# Two helices against a membrane protein: reading an interface one substitution at a time

The target, an integral membrane protein, offers a binder an awkward mixture of chemistry. Most of the surface at this site is greasy and helical, with two tryptophans and a phenylalanine among leucines, isoleucines and valines. Set into it are a glutamate and a glutamine, and toward one end lie a lysine and an arginine. A binder must cover the greasy part with side chains that fit, while giving the polar and charged groups suitable partners. Every structure and every effect on binding described here was computed, not measured.

Target sequence: MAEKTTTKNPPNLGFLALQEVAWALGLTAMVINATSRGVDWIWIGLLAGWQVSIIWGFVKLRRAKTA

Starting binder sequence: PSPEERKAEIIILTALRILKEVQIIVIEGLIELVEEEEPEGPEAAAKKELTIRLLTILKTLQEISIVIIDELIEVVEAELNN

The starting binder touched the target with two helices. On the first, Leu16 packed against the target's Ala17, Glu20 and Phe58, Glu9 formed a salt bridge with the target's Lys65, and Lys20 paired with the target's Glu20 and Gln51. On the second, Leu50 and Leu54 lay against the target's Trp41, Leu61 covered a strip from Ala48 to Ile55, and Leu72 reached Phe58, Leu61 and Arg62.

## Along the second helix: the lysine end, Trp41 and the central strip

Trial 1 made one substitution in the starting design, valine 75 to isoleucine, near the end of the second helix. Once it was made, the binder was predicted to grip the target about as tightly as the current lead did, so the starting design remained the lead. Val75 had packed against the target's Lys65 and Thr66, and Ile75 did the same. Both side chains are greasy and similar in size, which probably explains the small effect.

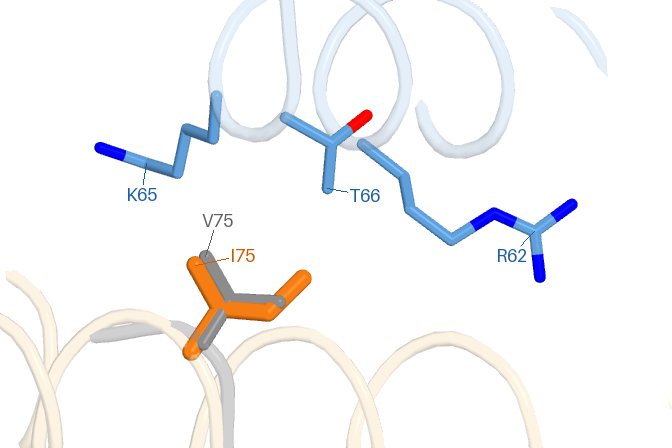
Valine 75 to isoleucine, with the old side chain in gray, the new one in orange and the target's Arg62, Lys65 and Thr66 in blue. Each close-up shows one of several predicted models, with close polar atoms joined by dashes; only those that persist from model to model count as bonds in the text.

Trial 2 took the starting design and changed threonine 51 to isoleucine, early in the second helix. After this substitution, the binder was predicted to bind the target as before, and the lead did not change. Thr51 had packed on the target's Val39 and hydrogen-bonded to Trp41. Ile51 kept the first contact but could not keep the second. Its extra greasy surface may have made up for the lost hydrogen bond.

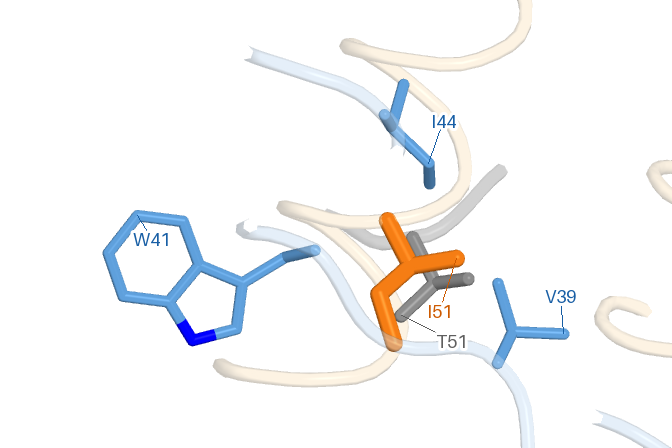
Threonine 51 to isoleucine, beside the target's Val39, Trp41 and Ile44.

Trial 3, again on the starting design, changed leucine 61 to methionine in the middle of the second helix. Given this substitution, the variant was expected to equal the current lead in binding the target, and the lead stayed in place. Met61 packed on the same four target residues as Leu61: Ala48, Gln51, Val52 and Ile55. Nearby, the binder's Lys20 and Gln62 lost their hydrogen bonds to Gln51. One greasy side chain had replaced another, which may be why the prediction moved so little.

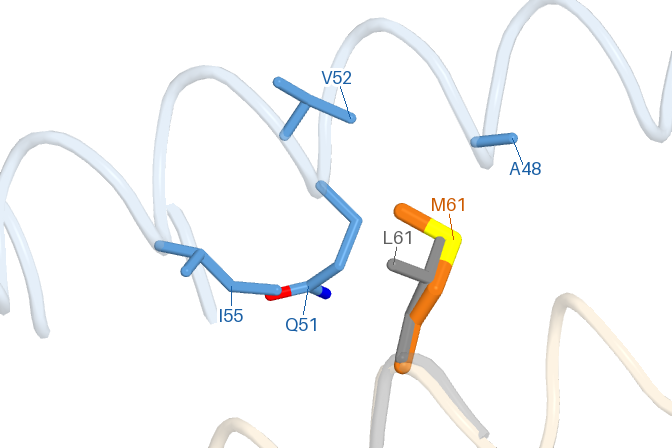
Leucine 61 to methionine, beside the target's Ala48, Gln51, Val52 and Ile55.

## Both helices against the target's aromatic residues

Trial 4 combined three substitutions in the starting design: glutamine 23 to alanine on the first helix, and lysine 47 to glutamate and isoleucine 68 to leucine on the second. Their joint effect on binding was predicted to be detrimental, and the lead was kept. Gln23 had packed on the target's Trp23, Ala24 and Leu27, whereas the smaller Ala23 only grazed Trp23 and Leu27. Contact with Trp41 was much weaker from Glu47 than from Lys47, and Leu68 packed on Val59 where Ile68 had packed on Phe58. Lost contact with the aromatic residues may have contributed, but the trial cannot divide the blame.

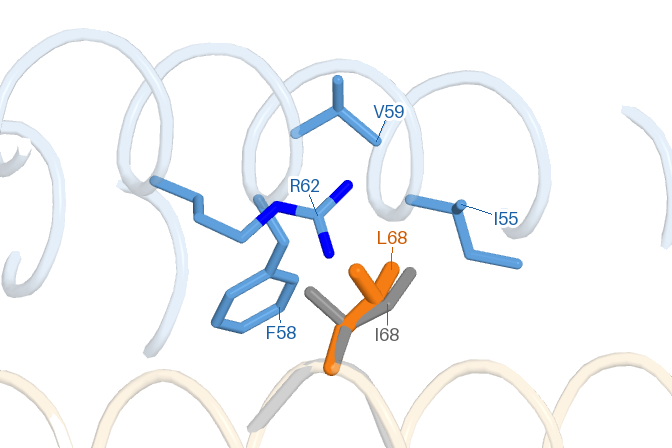
Isoleucine 68 to leucine, beside the target's Ile55, Phe58, Val59 and Arg62.

Trial 5 changed three greasy positions of the starting design: leucine 16 to tryptophan and leucine 30 to isoleucine on the first helix, and leucine 50 to isoleucine on the second. Assessed for binding to the target, this variant was predicted to bind far less strongly than the current lead, which therefore stood. Leu16 had packed on the target's Ala17, Glu20 and Phe58, Leu30 on Val39, and Leu50 on Trp41. None of the three new side chains could be placed reliably against the target, so the model offers no contacts with which to explain the drop, or to say which substitution caused it.

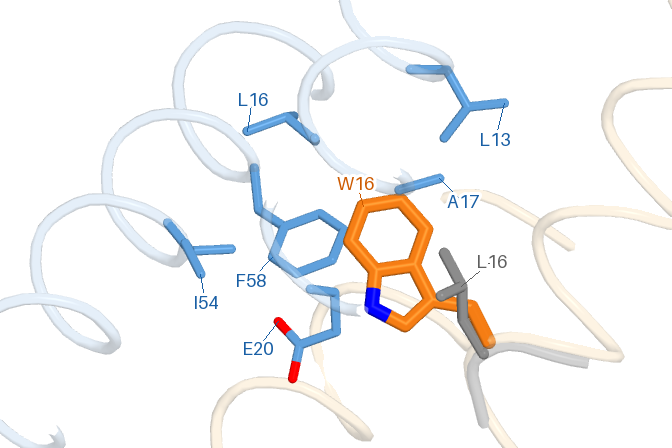
Leucine 16 to tryptophan, beside the target's Leu13, Leu16, Ala17, Glu20, Ile54 and Phe58.

## Around Gln51 and Phe58, then the Lys65 end

Trial 6 made a single substitution in the starting design, serine 65 to methionine, in the second helix. Once it was made, the binder was predicted to grip the target more tightly than the current lead did, and this variant became the new lead. Ser65 had offered one hydrogen bond to the target's Gln51. Met65 gave that up and packed instead on Glu20, Ile55 and Phe58. The probable gain is greasy contact, since methionine is much larger and less polar than serine.

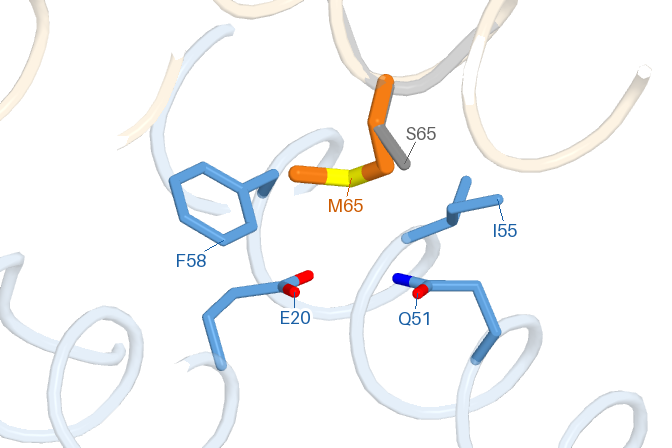
Serine 65 to methionine, beside the target's Glu20, Gln51, Ile55 and Phe58.

Trial 7 built on the Met65 design with three substitutions in the second helix: threonine 56 to lysine, valine 76 to threonine and glutamate 79 to glutamine. After these changes, the binder was predicted to bind the target more tightly, and the triple variant became the current lead. Val76 had packed on the target's Lys65, while Thr76 hydrogen-bonded to it. Glu79 had made only slight contact with Lys65, while Gln79 hydrogen-bonded to its backbone. Residue 56 had no steady contact either way. The new polar contacts at Lys65 are a plausible source of the predicted improvement, though the three substitutions were never separated.

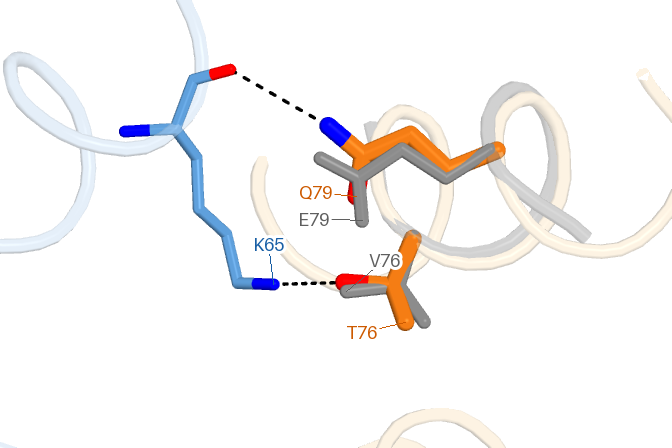
Valine 76 to threonine and glutamate 79 to glutamine, beside the target's Lys65.

## The first helix near Glu20, and its neighbors

Trial 8 altered three leucines on the first helix of the new lead: leucine 16 to phenylalanine, leucine 19 to arginine and leucine 30 to asparagine. Given these substitutions, the variant was expected to fall short of the current lead in binding the target, so it was not carried forward. Phe16 kept Ala17 and Glu20 but exchanged Phe58 for Val21. Arg19 gained a salt bridge with the target's Glu20. Asn30 had only weak contact with Val31 and Val39, where Leu30 had packed on Val31. The new salt bridge evidently did not compensate for the whole set, perhaps because greasy contact was lost elsewhere.

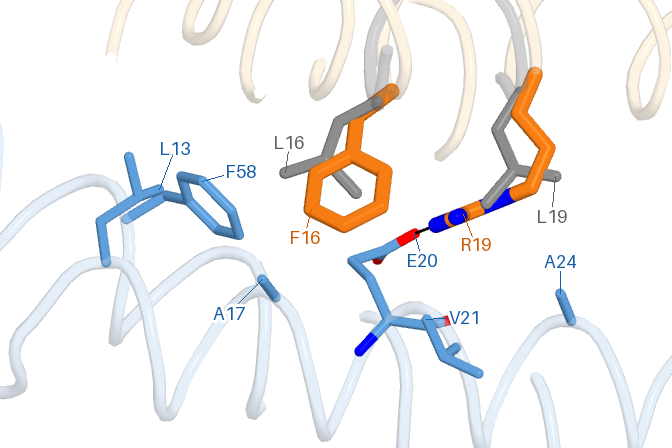
Leucine 16 to phenylalanine and leucine 19 to arginine, beside the target's Leu13, Ala17, Glu20, Val21, Ala24 and Phe58.

Trial 9 modified the same lead with glutamate 5 to isoleucine and leucine 16 to serine on the first helix, and leucine 54 to tyrosine on the second. The predicted effect on binding was strongly detrimental, and the lead was unchanged. Ser16 retained only a faint contact with the target's Ala17, where Leu16 had packed on Ala17, Glu20 and Phe58. Tyr54 still packed on Trp41 and Ile44, and residue 5 had no steady contact before or after. The small, polar serine is a likely contributor, but the substitutions were tested only together.

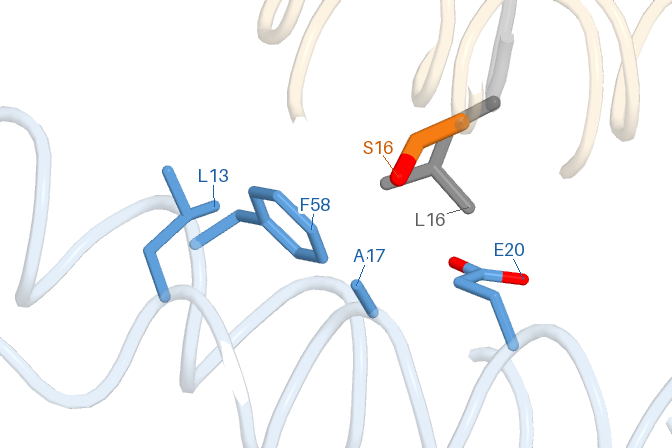
Leucine 16 to serine, beside the target's Leu13, Ala17, Glu20 and Phe58.

Trial 10 gave the lead isoleucine 12 to leucine on the first helix, methionine 65 to alanine on the second, and asparagine 82 to glutamine at the chain's end. The variant was predicted to bind the target far less strongly than the current lead, which remained in place. Leu12 held the target's Leu13 and added Ala17. Ala65 kept only Ile55 of Met65's three partners, losing Glu20 and Phe58. Residue 82 had no steady contact in either case. Alanine's small size probably cost packing at position 65, although this trial does not isolate it.

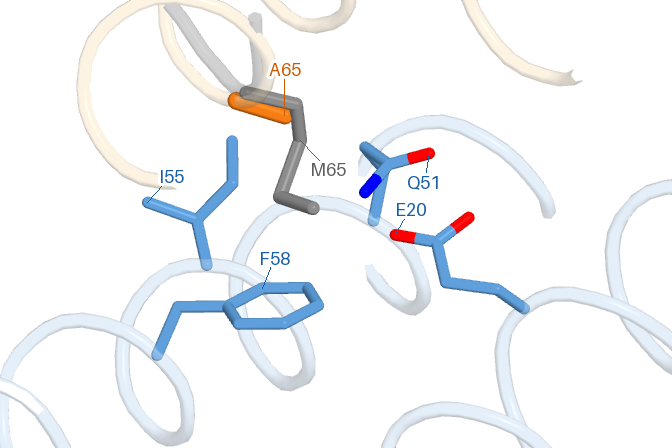
Methionine 65 to alanine, beside the target's Glu20, Gln51, Ile55 and Phe58.

## The tail of the second helix

Trial 11 changed alanine 78 to glutamate in the lead, near the end of the second helix. Once this was done, the binder was predicted to grip the target about as tightly as before, and the lead was retained. Neither Ala78 nor Glu78 had a steady contact with the target. A side chain that meets nothing there would be expected to matter little, even when it gains a charge.

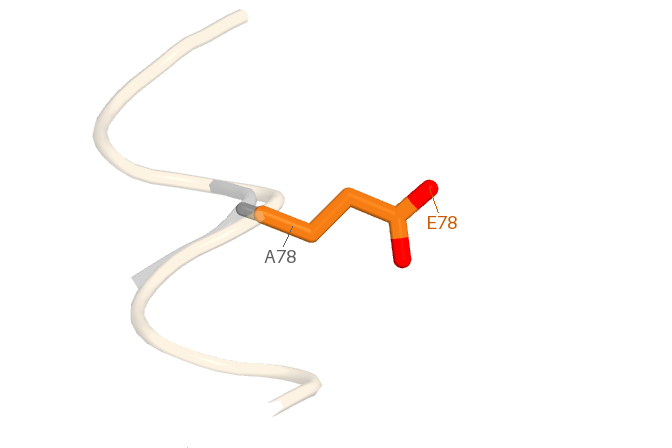
Alanine 78 to glutamate, with no target residue close enough to be drawn.

Trial 12 changed glutamine 79 to tyrosine, one residue further along in the same lead. After this substitution, the binder was predicted to bind the target more loosely, so Gln79 stayed. Tyr79 still hydrogen-bonded to the backbone of the target's Lys65, but the nearby Thr76 lost its own hydrogen bond to that lysine. The bulkier aromatic ring may have disturbed this small polar cluster.

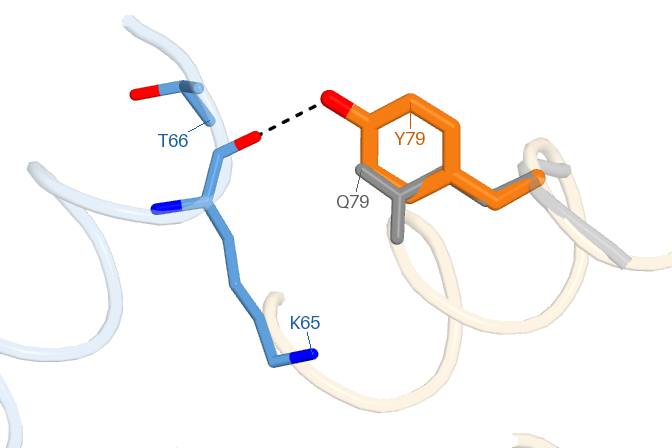
Glutamine 79 to tyrosine, beside the target's Lys65 and Thr66.

Trial 13 put three substitutions into the lead: glutamate 5 to arginine on the first helix, with leucine 50 to glutamine and leucine 72 to phenylalanine on the second. Given this set, the variant was expected to fall far short of the current lead in binding the target, and the lead stood. Gln50 still packed on Trp41, and Phe72 still packed on Phe58, Leu61, Arg62 and Lys65. Residue 5 touched nothing steadily. Elsewhere, the binder's Leu16 lost Phe58. Placing polar glutamine against an aromatic residue may have hurt, but the contacts do not account for so large a fall.

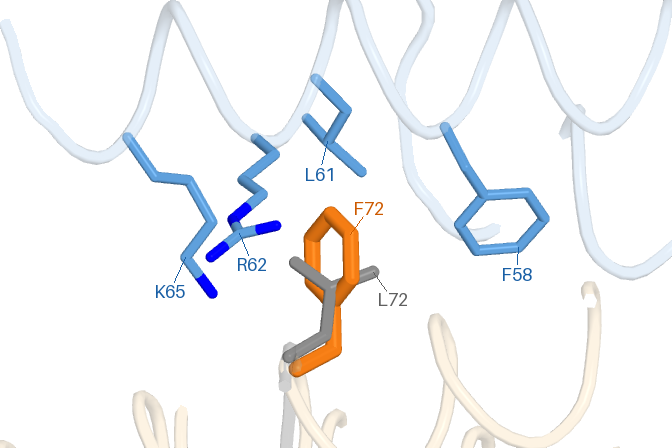
Leucine 72 to phenylalanine, beside the target's Phe58, Leu61, Arg62 and Lys65.

## The charged pair at Lys65, and the edge at Trp41

Trial 14 made one substitution in the lead, glutamate 9 to glutamine, on the first helix. Its predicted effect on binding was strongly detrimental, and Glu9 was kept. Both side chains packed on the target's Leu13. Glu9, however, formed a salt bridge with Lys65, while Gln9 managed only a hydrogen bond. Glutamine is nearly the same size but carries no charge, so the loss of charge pairing is the likeliest reason.

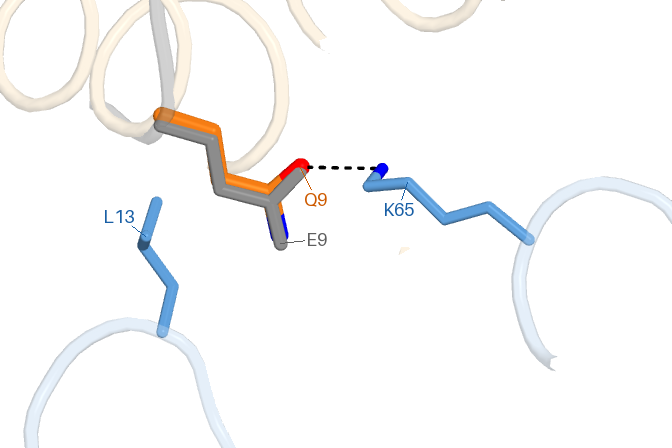
Glutamate 9 to glutamine, beside the target's Leu13 and Lys65.

Trial 15 changed leucine 50 to arginine on the second helix of the lead. This variant was predicted to bind the target less strongly than the current lead, so it was set aside. Arg50 packed on Trp41 just as Leu50 had. The contact survived, but its character changed: a charged side chain is costlier to strip of water than a greasy one, which may explain the decline.

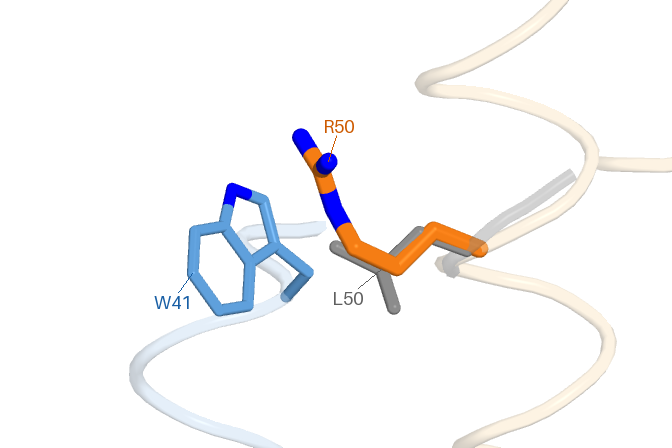
Leucine 50 to arginine, beside the target's Trp41.

Trial 16 introduced leucine 13 to methionine and lysine 20 to proline on the first helix of the lead, and leucine 72 to tyrosine on the second. Once these were in place, the binder was predicted to grip the target far more loosely than the current lead did, and the lead was kept. Met13 held the target's Leu13 and added Phe58. Pro20 lost the salt bridge with Glu20 and the hydrogen bond to Gln51. Tyr72 kept Leu61 and Lys65 but not Phe58 or Arg62. Proline cannot supply lysine's charge, a probable part of the loss, though the three effects remain entangled.

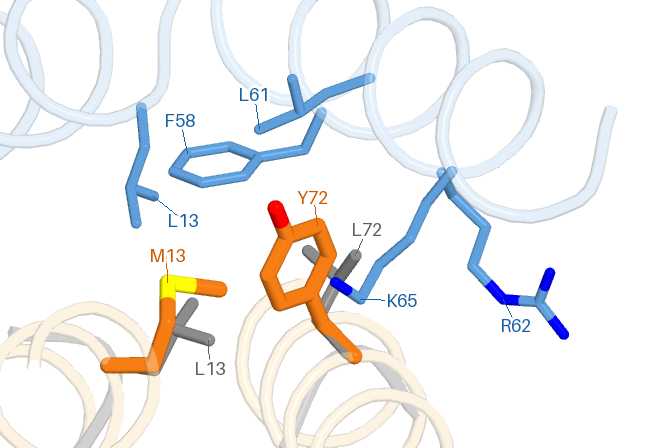
Leucine 72 to tyrosine and leucine 13 to methionine, beside the target's Leu13, Phe58, Leu61, Arg62 and Lys65.

## Arg62, Gln51 and the Trp41 edge again

Trial 17 changed glutamate 71 to aspartate in the lead, on the second helix. After this substitution, the binder was predicted to bind as before, and the lead did not change. Asp71 packed on the target's Arg62 and kept the salt bridge that Glu71 had made. Both side chains carry a negative charge, which probably matters more here than their difference in length.

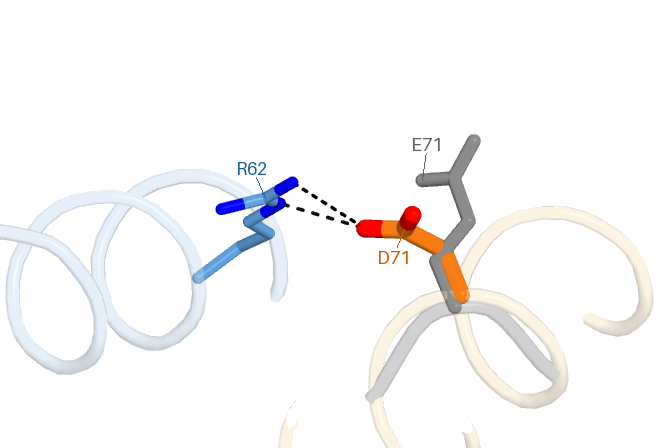
Glutamate 71 to aspartate, beside the target's Arg62.

Trial 18 changed glutamine 62 to arginine, near the middle of the second helix in the lead. Given this substitution, the variant was expected to fall far short of the current lead in binding the target, so Gln62 remained. Arg62 of the binder still packed on the target's Trp23 and Gln51 and still hydrogen-bonded to Gln51. Around it, the binder's Leu58 lost Ile44, Ile64 lost Ile55, and Met65 lost Glu20. A larger, charged side chain may have disturbed the packing of its neighbors.

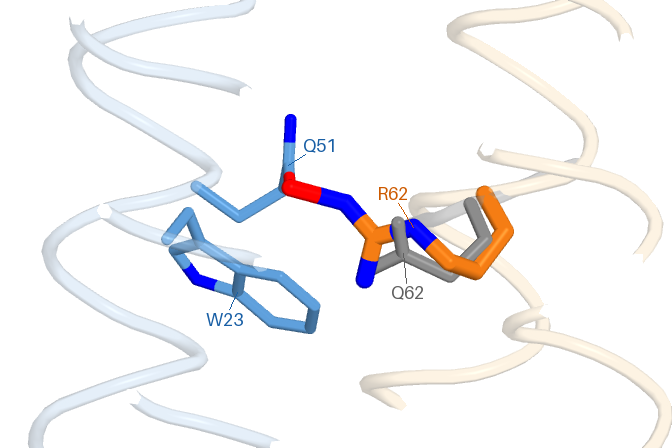
Glutamine 62 to arginine, beside the target's Trp23 and Gln51.

Trial 19 combined valine 34 to isoleucine on the first helix of the lead with leucine 50 to phenylalanine and leucine 54 to arginine on the second. The predicted effect on binding was strongly detrimental, and the lead held. Ile34 still packed on the target's Val39, Phe50 on Trp41, and Arg54 on Trp41 and Ile44. Only the binder's Leu58 lost a contact, with Ile44. A charge at position 54 may suit this greasy patch poorly, but the contacts explain little, and no substitution was isolated.

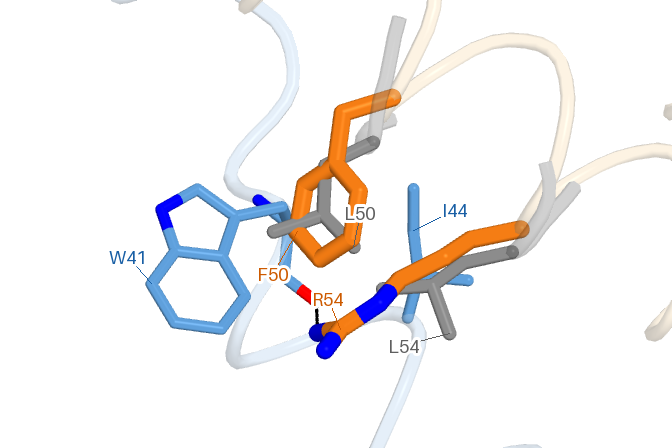
Leucine 54 to arginine and leucine 50 to phenylalanine, beside the target's Trp41 and Ile44.

The best design overall was therefore the one reached in trial 7, carrying Met65, Lys56, Thr76 and Gln79. It was predicted to bind far better than the starting design.

Final binder sequence: PSPEERKAEIIILTALRILKEVQIIVIEGLIELVEEEEPEGPEAAAKKELTIRLLKILKTLQEIMIVIIDELIEVTEAQLNN

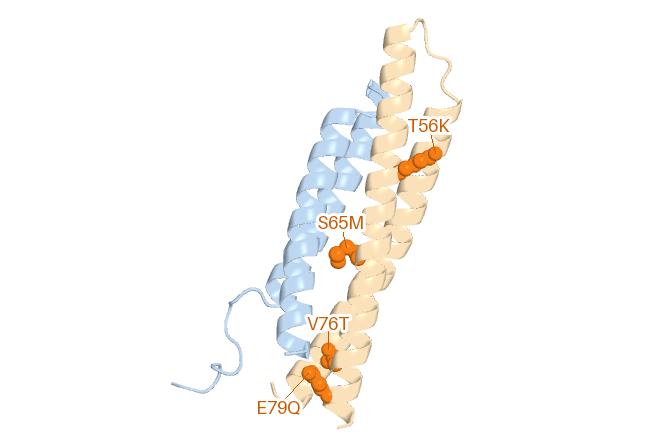
The whole final complex, with the target in pale blue, the binder in pale orange, and the side chains that differ from the start shown as orange spheres.

## What this target wants from a binder

The predictions favor a greasy core spread over both helices. Position 65 is the clearest case: methionine, lying against the target's Glu20, Ile55 and Phe58, was favored over serine, and alanine appeared only in a losing set. Leucine is the best choice seen at positions 16, 50, 54 and 72. At position 50, arginine alone was unfavorable; the other alternatives at these four positions were tested only in losing combinations, so their individual costs are unknown. Positions 51, 61 and 75 tolerated a greasy replacement.

Charge should be matched to the target. An acid at position 9 facing Lys65 appears important, since even glutamine was predicted to be much worse. An acid of either length served at position 71, facing Arg62. Lysine at position 20 pairs with the target's Glu20 and is sensible to keep, though its loss was tested only alongside other changes. Near Lys65, threonine 76 and glutamine 79 belong to the favored design, and tyrosine at 79 was unfavorable.

What the predictions advise against is positive charge at positions 50 and 62, and small or polar side chains where the target is greasy. They also carry a caution: several variants kept their direct contacts and still ranked lower, so a preserved contact is no guarantee of preserved binding, even in the model.